# Substitutions in a minibinder against a Thalassococcus DUF6314 protein

The target was a DUF6314 domain-containing protein from Thalassococcus.

Target sequence: MGASETKSRPQQTDVPTSLGDFVGRWVLSRRINDRLTGQIGRVSGVLIMSECPEGLSYREEVTVQIPGQPAMDGTREYLWKDAGDSVDVHFSDGRFFHRFKLGQATPHAEHWCDPDQYDVEYDFKDWPVWGATWIVKGPRKDYKMSSLLVKEARRKEAGGT

Starting binder sequence: QDEDETEYTLEFVNRGNGSAVVWIYENGKLIAIIPDDDDPDPDPPDKPDYSFKFRVPADEKVDLIDVLRSLVRLWPLNLKKLR

Predicted starting complex, target first:
Amino acid sequence: MGASETKSRPQQTDVPTSLGDFVGRWVLSRRINDRLTGQIGRVSGVLIMSECPEGLSYREEVTVQIPGQPAMDGTREYLWKDAGDSVDVHFSDGRFFHRFKLGQATPHAEHWCDPDQYDVEYDFKDWPVWGATWIVKGPRKDYKMSSLLVKEARRKEAGGT
Amino acid sequence: QDEDETEYTLEFVNRGNGSAVVWIYENGKLIAIIPDDDDPDPDPPDKPDYSFKFRVPADEKVDLIDVLRSLVRLWPLNLKKLR
């Protein structure tokens, strides 16, 4: 019984530890529970994470279904930057949004945008299946938005979806 | 009968104060910018923060303000003229 039997280090073999771990295409499903109206929105499509000079380009290409509205094709853009043990998430024009830690199973972050409070918990417990849950509260907002991301299967070598 | 449709595109850019600007297109033609109080009007973005596109039958009325209200309630953006 030697020191070399420390294979039970939980550090990270099962969670992302670098920005590059996110590169690729991900199948996205999202449920939005709007607690002010009781309505449930749904979002489905792909997340595309691509290397770029500043870090990773974050791009969603989705269909958005909100009760009472026509179905929509939507996009969302962020920039993810390497911050060492963390990821800095920026809006596409470079303004800071929030920071979350790498190497953790369920890191939390928050963002105050007066008068609204945005709280997020990322979930990496089943990496590379991952998700994010936003809880948003303000005078005219009260919703929970949960996203699930699964690596996209290749066309000829599907490994799941 | 066959899909005579109107296509709308909404392109959003967040400003640094938690507010946003939206450019509204009908069949590729810019028809509105909200808020409309800038002079001169801001240029459309090369890369918006958010965009949404949908099609409706050409004879269907669309309440664009209601669409915008639904979107801004559920996304991390604000349009002050719609709050």
């Amino acid at each position: 019984m030697g020191a070399s039997e420390t294979k039970s280090r939980p550090q990270q073999t099962d969670v992302p530890t670098s920005l590059g771990d996110f590169v690729g295409r991900w199948v996205l499903s999202r449920r939005i529970n709007d607690r002010l109206t009781g309505q449930i929105g749904r979002v489905s499509g792909v997340l595309i994470m691509s290397e770029c000079p500043e870090g990773l380009s974050y791009r969603e290409e989705v269909t958005v279904q909100i009760p009472g509205q026509p179905a929509m094709d939507g996009t969302r853009e962020y920039l993810w930057k390497d911050a060492g043990d963390s990821v800095d998430v920026h809006f596409s024009d470079g303004r800071f949004f929030h920071r979350f830690k790498l190497g953790q199973a369920t890191p939390h972050a928050e963002h105050w945008c007066d008068p609204d409070q945005y709280d997020v918990e990322y979930d990496f417990k089943d990496w590379p299946v991952w998700g994010a849950t936003w809880i948003v509260k303000g005078p005219r907002k009260d919703y929970k938005m949960s996203s699930l991301l699964v690596k996209e299967a290749r066309r000829k070598e599907a490994g799941g979806t | 009968q066959d899909e005579d449709e109107t296509e709308y595109t909404l392109e959003f850019v967040n400003r640094g104060n938690g507010s946003a600007v939206v450019w509204i297109y009908e069949n590729g033609k810019l028809i509105a910018i909200i808020p409309d109080d800038d002079d001169p009007d801001p240029d459309p973005p090369d890369k918006p923060d958010y965009s949404f596109k949908f099609r409706v039958p050409a004879d269907e009325k669309v309440d664009l303000i209601d669409v915008l209200r639904s979107l801004v309630r559920l996304w991390p953006l604000n349009l002050k003229k719609l709050r």

Every structure was predicted, and all outcomes were inferred from those models rather than measured.

## Step 1. K47R, S70D, L71M

Relative to the starting design, the initial reference, K47R, S70D and L71M were predicted to diminish binding. Each binder position kept its target partner: Glu77, Gln69 and Met72, respectively. Packing weakened elsewhere, as binder Leu74 left target Asp34 and binder Trp75 left target Ile32, which may have contributed.

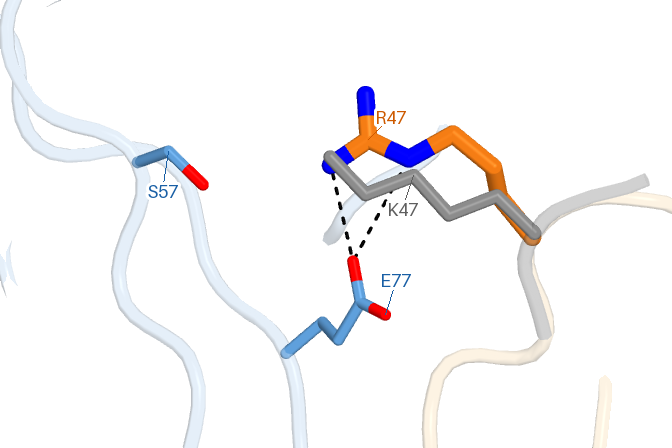
K47R beside target Ser57 and Glu77, with the old side chain gray, the new one orange and target residues blue. Here and below, any dashes link polar atoms that lie close in one sampled model; the description keeps to bonds found in a majority of the models.

## Step 2. S51V, R55Q, L77V

S51V, R55Q and L77V scored below the reference. Binder Ser51 lay in a strand paired with a target strand, hydrogen-bonding to target Thr75 through both backbone and side chain. Valine kept the pairing but lacked the hydroxyl, a plausible cost. Binder Gln55 made no lasting contact, and Val77 retained a backbone bond to target Lys141.

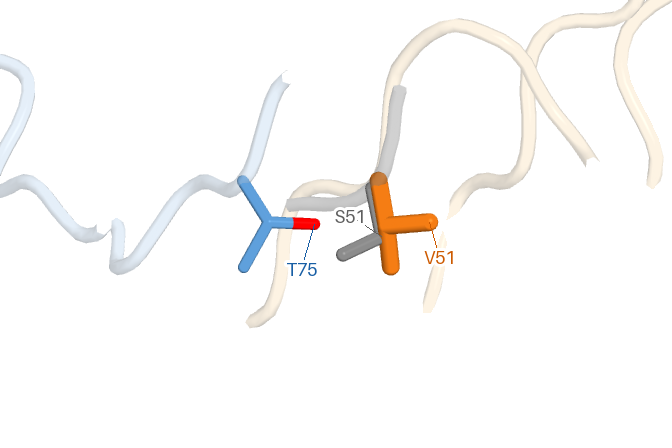
S51V beside target Thr75.

## Step 3. S51L, V56I, N78S

A predicted loss followed S51L, V56I and N78S. Leucine likewise kept only the backbone pairing with target Thr75, again suggesting that the hydroxyl mattered. Binder Ile56 still rested on target Pro70, while Ser78 gave up only marginal contacts.

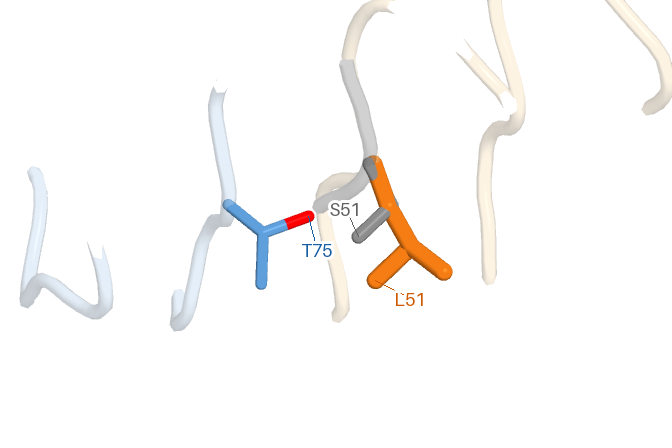
S51L next to target Thr75.

## Step 4. L10F, K47H, W75L

L10F, K47H and W75L were predicted to be advantageous and were carried forward as the new reference. Binder position 10 made no stable target contact, and His47 lost the salt bridge to target Glu77. In the loop after the binder's helix, Leu75 gave up tryptophan's packing on target Ile32, Val64 and Arg76, but its backbone bonded to Tyr118 as well as Lys141. A smaller residue may have let the loop settle better, although the contacts did not clearly explain the gain.

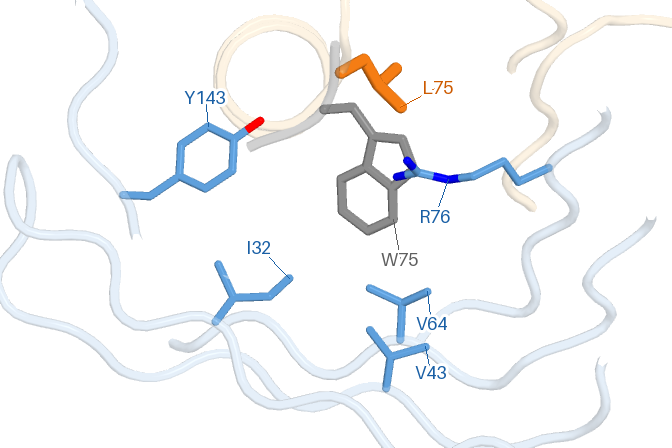
W75L among target Ile32, Val43, Val64, Arg76 and Tyr143.

## Step 5. L74F, L75M, L77I

The combination L74F, L75M and L77I was predicted to be damaging. At the end of the binder's helix, Phe74 still packed on target Ile32 and Ile66 but traded Tyr143 for Asp34. Binder Met75 exchanged backbone bonds to target Tyr118 and Lys141 for a bond to Tyr143, while Ile77 kept its own to Lys141. The loop may have been seated less well.

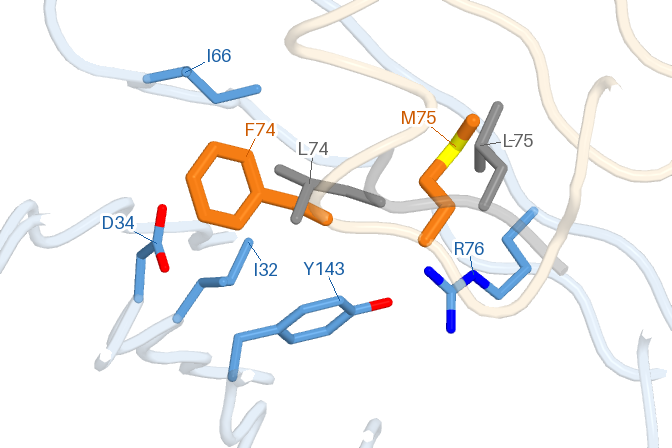
L74F and L75M near target Ile32, Asp34, Ile66, Arg76 and Tyr143.

## Step 6. R15N, S51L, F54Y

R15N, S51L and F54Y scored far below the reference. Binder Asn15 only grazed target Arg95, and Leu51 again lacked the side-chain bond to target Thr75. Binder Tyr54 kept phenylalanine's packing on target Pro70 and Met72. Its hydroxyl may have suited that nonpolar patch poorly, but the contacts did not account for so large a loss.

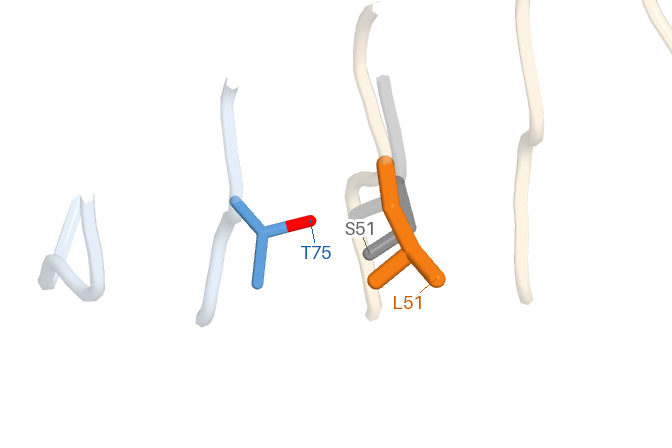
S51L alongside target Thr75.

## Step 7. N17V, F52M, F54D

With N17V, F52M and F54D, the predicted loss was large. The binder could not be placed reliably, so new contacts could not be read. Binder Asn17 had been peripheral, whereas Phe52 and Phe54 had covered target Val64, Pro70 and Met72. Removing both rings and introducing a charge probably disrupted this hydrophobic contact.

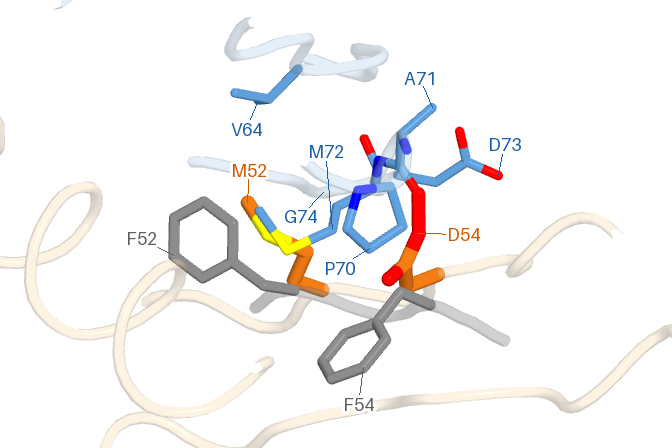
F52M and F54D with target Val64, Pro70, Ala71, Met72, Asp73 and Gly74.

## Step 8. S51H, V67T, R73N

S51H, V67T and R73N were predicted to diminish binding. In the binder's helix, Thr67 gained a hydrogen bond to target Gln69, but neutral Asn73 lost the salt bridge to target Asp34. Binder His51 kept only the backbone pairing with target Thr75. These losses may have outweighed the new bond.

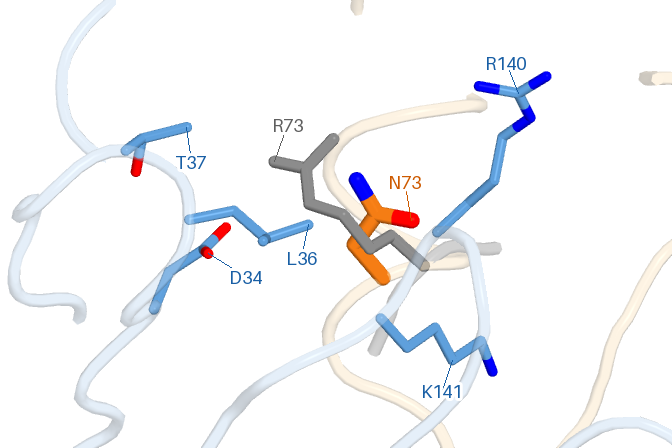
R73N near target Asp34, Arg140 and Lys141.

## Step 9. F54H, D66Q, V72R

Together, F54H, D66Q and V72R were predicted to be severely damaging. Binder His54 still met target Pro70 and Met72, but with a more polar ring. Binder Gln66 lost the hydrogen bond to target Gln69, and Arg72 brought positive charge close to target Arg140. Each was a plausible penalty.

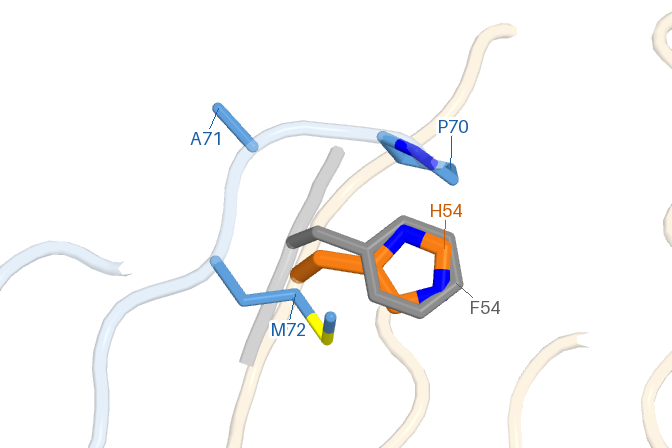
F54H against target Pro70, Ala71 and Met72.

## Step 10. S51A, P76Q, N78D

The design carrying S51A, P76Q and N78D scored below the reference. Binder Ala51 lost the side-chain bond to target Thr75, implying that small size was not enough. Binder Pro76 had nestled among target Phe91, Phe97 and Tyr118; glutamine left Phe91, reached Trp134 and bonded to Tyr78, perhaps at the expense of loop rigidity. Binder Asp78 exchanged a bond to the backbone of target Asp114 for packing on Cys113.

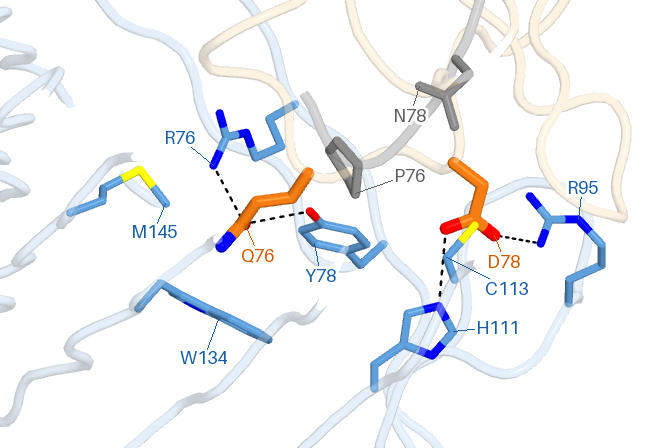
P76Q and N78D near target Tyr78, Cys113 and Trp134.

## Step 11. S51Q, N78I

S51Q and N78I gave a predicted loss. Although polar, binder Gln51 did not reproduce serine's side-chain bond to target Thr75. Binder Ile78 packed on target Cys113 and Pro115 but could not bond to the Asp114 backbone as asparagine had. The added packing apparently did not compensate.

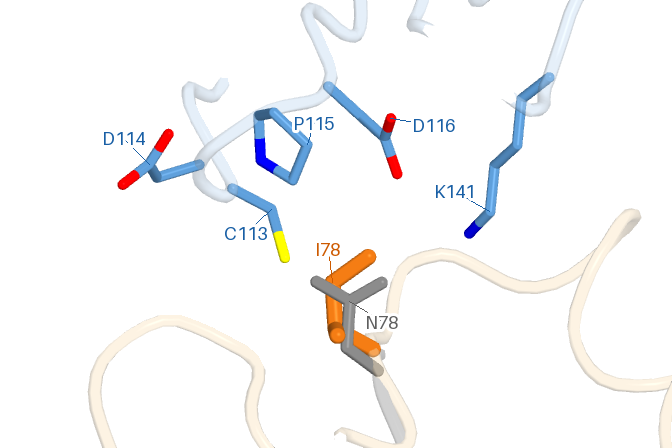
N78I beside target Cys113, Asp114 and Pro115.

## Step 12. N17D, K53R

N17D and K53R were predicted to be tolerated, scoring about level with the reference, and were not retained. Binder Arg53 kept the backbone pairing with target Asp73 and added a salt bridge, perhaps too exposed to contribute much. Binder Asp17 lost only a glancing contact with target Arg95.

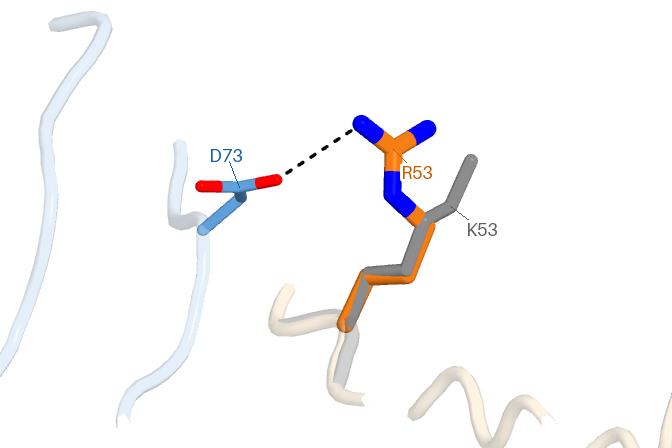
K53R beside target Asp73.

## Step 13. Y50R, L77E

Y50R and L77E were predicted to diminish binding sharply. Binder Tyr50 had packed on target Arg76 and Tyr78; arginine bonded to Tyr78 but set a like charge against Arg76. Binder Glu77 lost the backbone bond to target Lys141 and lay against Phe91 and Cys113. Both charges were probably ill suited to their surroundings.

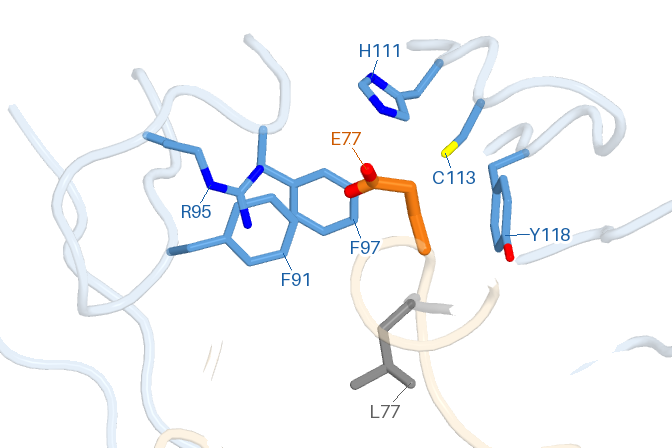
L77E near target Phe91, Phe97, Cys113 and Tyr118.

## Step 14. P48A, F54T, P76N

A large predicted loss accompanied P48A, F54T and P76N. Binder Thr54 bonded to the backbone of target Ala71 but no longer covered Pro70. Binder Asn76 left target Phe91 and Phe97, keeping Tyr118 and bonding to Tyr143. Binder position 48 was peripheral, so trading nonpolar packing for hydrogen bonds seemed the likelier cause.

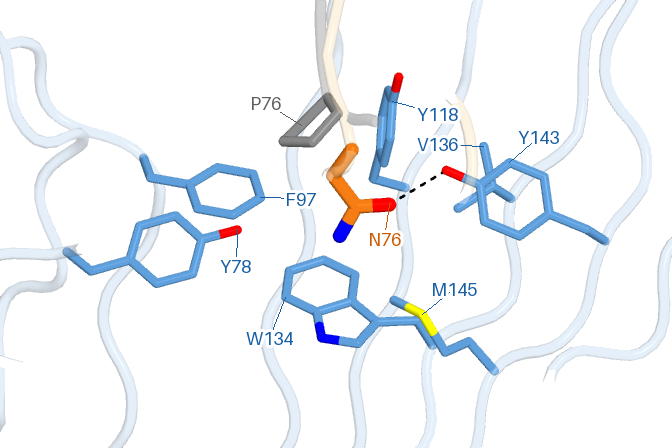
P76N among target Phe97, Tyr118, Trp134 and Tyr143.

## Step 15. V13A, V67I

V13A and V67I left predicted binding essentially unchanged, and the reference stood. Binder position 13 had no persistent target contact, and Ile67 only brushed target Gln69, Pro70 and Met72. Small gains and losses elsewhere may have cancelled out.

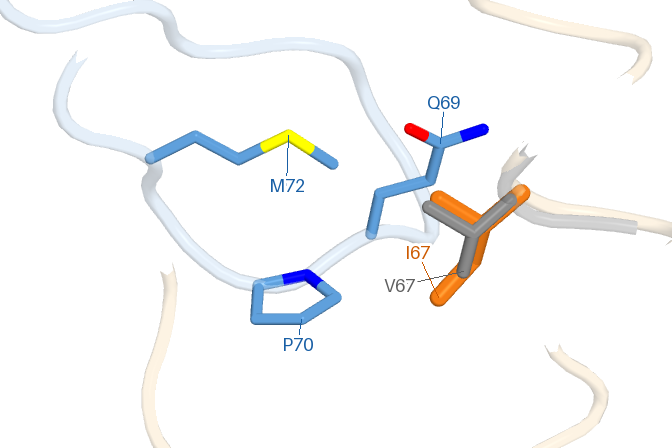
V67I near target Gln69, Pro70 and Met72.

## Step 16. F54H, V72M

F54H and V72M scored well below the reference, a large drop. Binder Met72 lost the backbone bond to target Lys141. Binder His54 stayed on target Pro70 and Met72, but, as in step 9, neighbouring Phe52 shifted from target Met72 to Gly74. A polar ring may therefore have unsettled the wider hydrophobic patch.

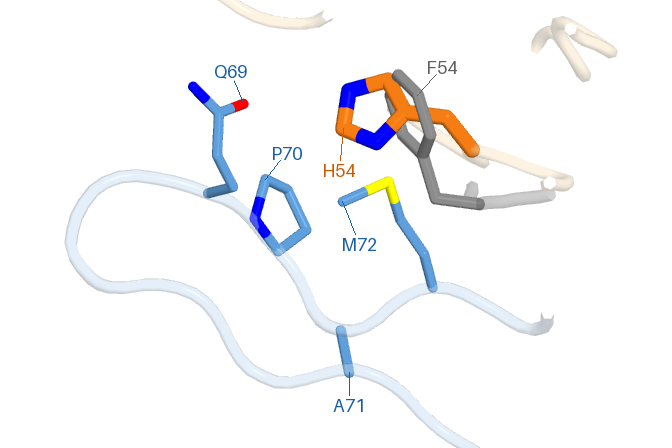
F54H with target Gln69, Pro70, Ala71 and Met72.

## Step 17. Y50F, L74Y

Y50F and L74Y were predicted to boost binding and became the reference. Binder Phe50 kept target Arg76 and Tyr78 and also reached Phe91. Binder Tyr74 retained packing on target Ile32, Ile66 and Tyr143 while adding packing and a hydrogen bond to Asp34, whose salt bridge with binder Arg73 was lost. Unlike the phenylalanine of step 5, tyrosine could satisfy both the nonpolar surface and its acidic neighbour. This may explain the gain, although neither substitution was tested alone.

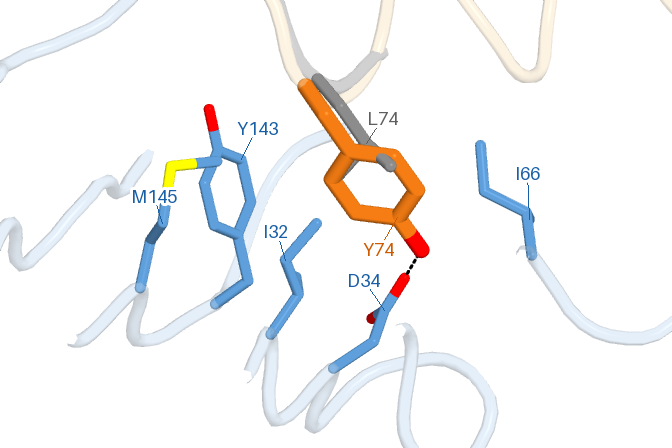
L74Y among target Ile32, Asp34, Ile66, Tyr143 and Met145.

## Step 18. D49Q, K53R

D49Q and K53R were predicted to be roughly neutral and were not adopted. Binder Gln49 kept its backbone pairing with target Glu77 and replaced a like-charge approach to Asp93 with a hydrogen bond, but lost contact with Phe91 and Ser92. These effects may have balanced. Binder Arg53 again formed a salt bridge with target Asp73, without evident benefit.

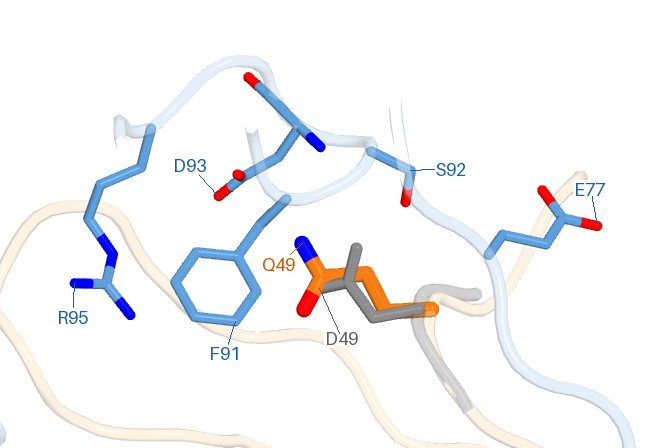
D49Q beside target Glu77, Phe91, Ser92, Asp93 and Arg95.

## The final design and what the predictions favored

The best design, from step 17, carried L10F, K47H, Y50F, L74Y and W75L. It scored far above the start, with a confidently predicted interface.

Final binder sequence: QDEDETEYTFEFVNRGNGSAVVWIYENGKLIAIIPDDDDPDPDPPDHPDFSFKFRVPADEKVDLIDVLRSLVRYLPLNLKKLR

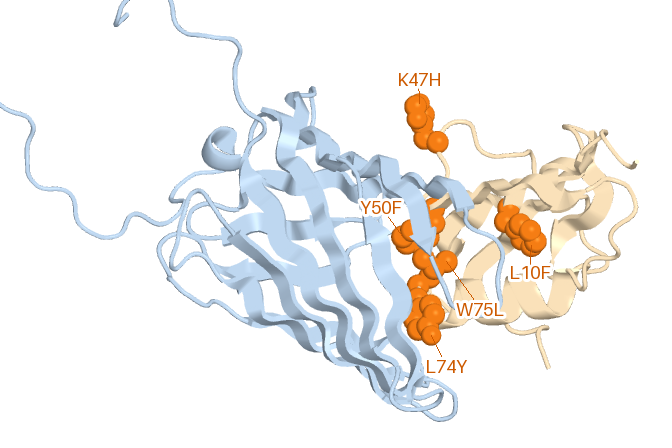
The final complex, with the target pale blue, the binder pale orange and side chains differing from the start as orange spheres.

Because substitutions came in groups, individual preferences remained inferences. The predictions favored a binder strand whose residues 49, 51 and 53 paired with target Glu77, Thr75 and Asp73. Serine was preferred at 51, where every replacement lost the side-chain bond and belonged to a poorer design. Phenylalanine was favored at 50, 52 and 54, covering target Tyr78, Phe91, Val64, Met72 and Pro70; every design that altered Phe54 scored far lower.

In the binder's helix and following loop, the predictions favored Tyr74 bridging target Ile32, Ile66, Tyr143 and Asp34, leucine at 75, Pro76 against the target's aromatic rings, and Asn78 bonding to target Asp114. Backbone bonds from binder Val72, Leu75 and Leu77 to target Lys141 also appeared worth preserving. The models argued against positive charge beside target Arg76 or Arg140, an acid at binder position 77, and polar replacements for binder Phe54 or Pro76.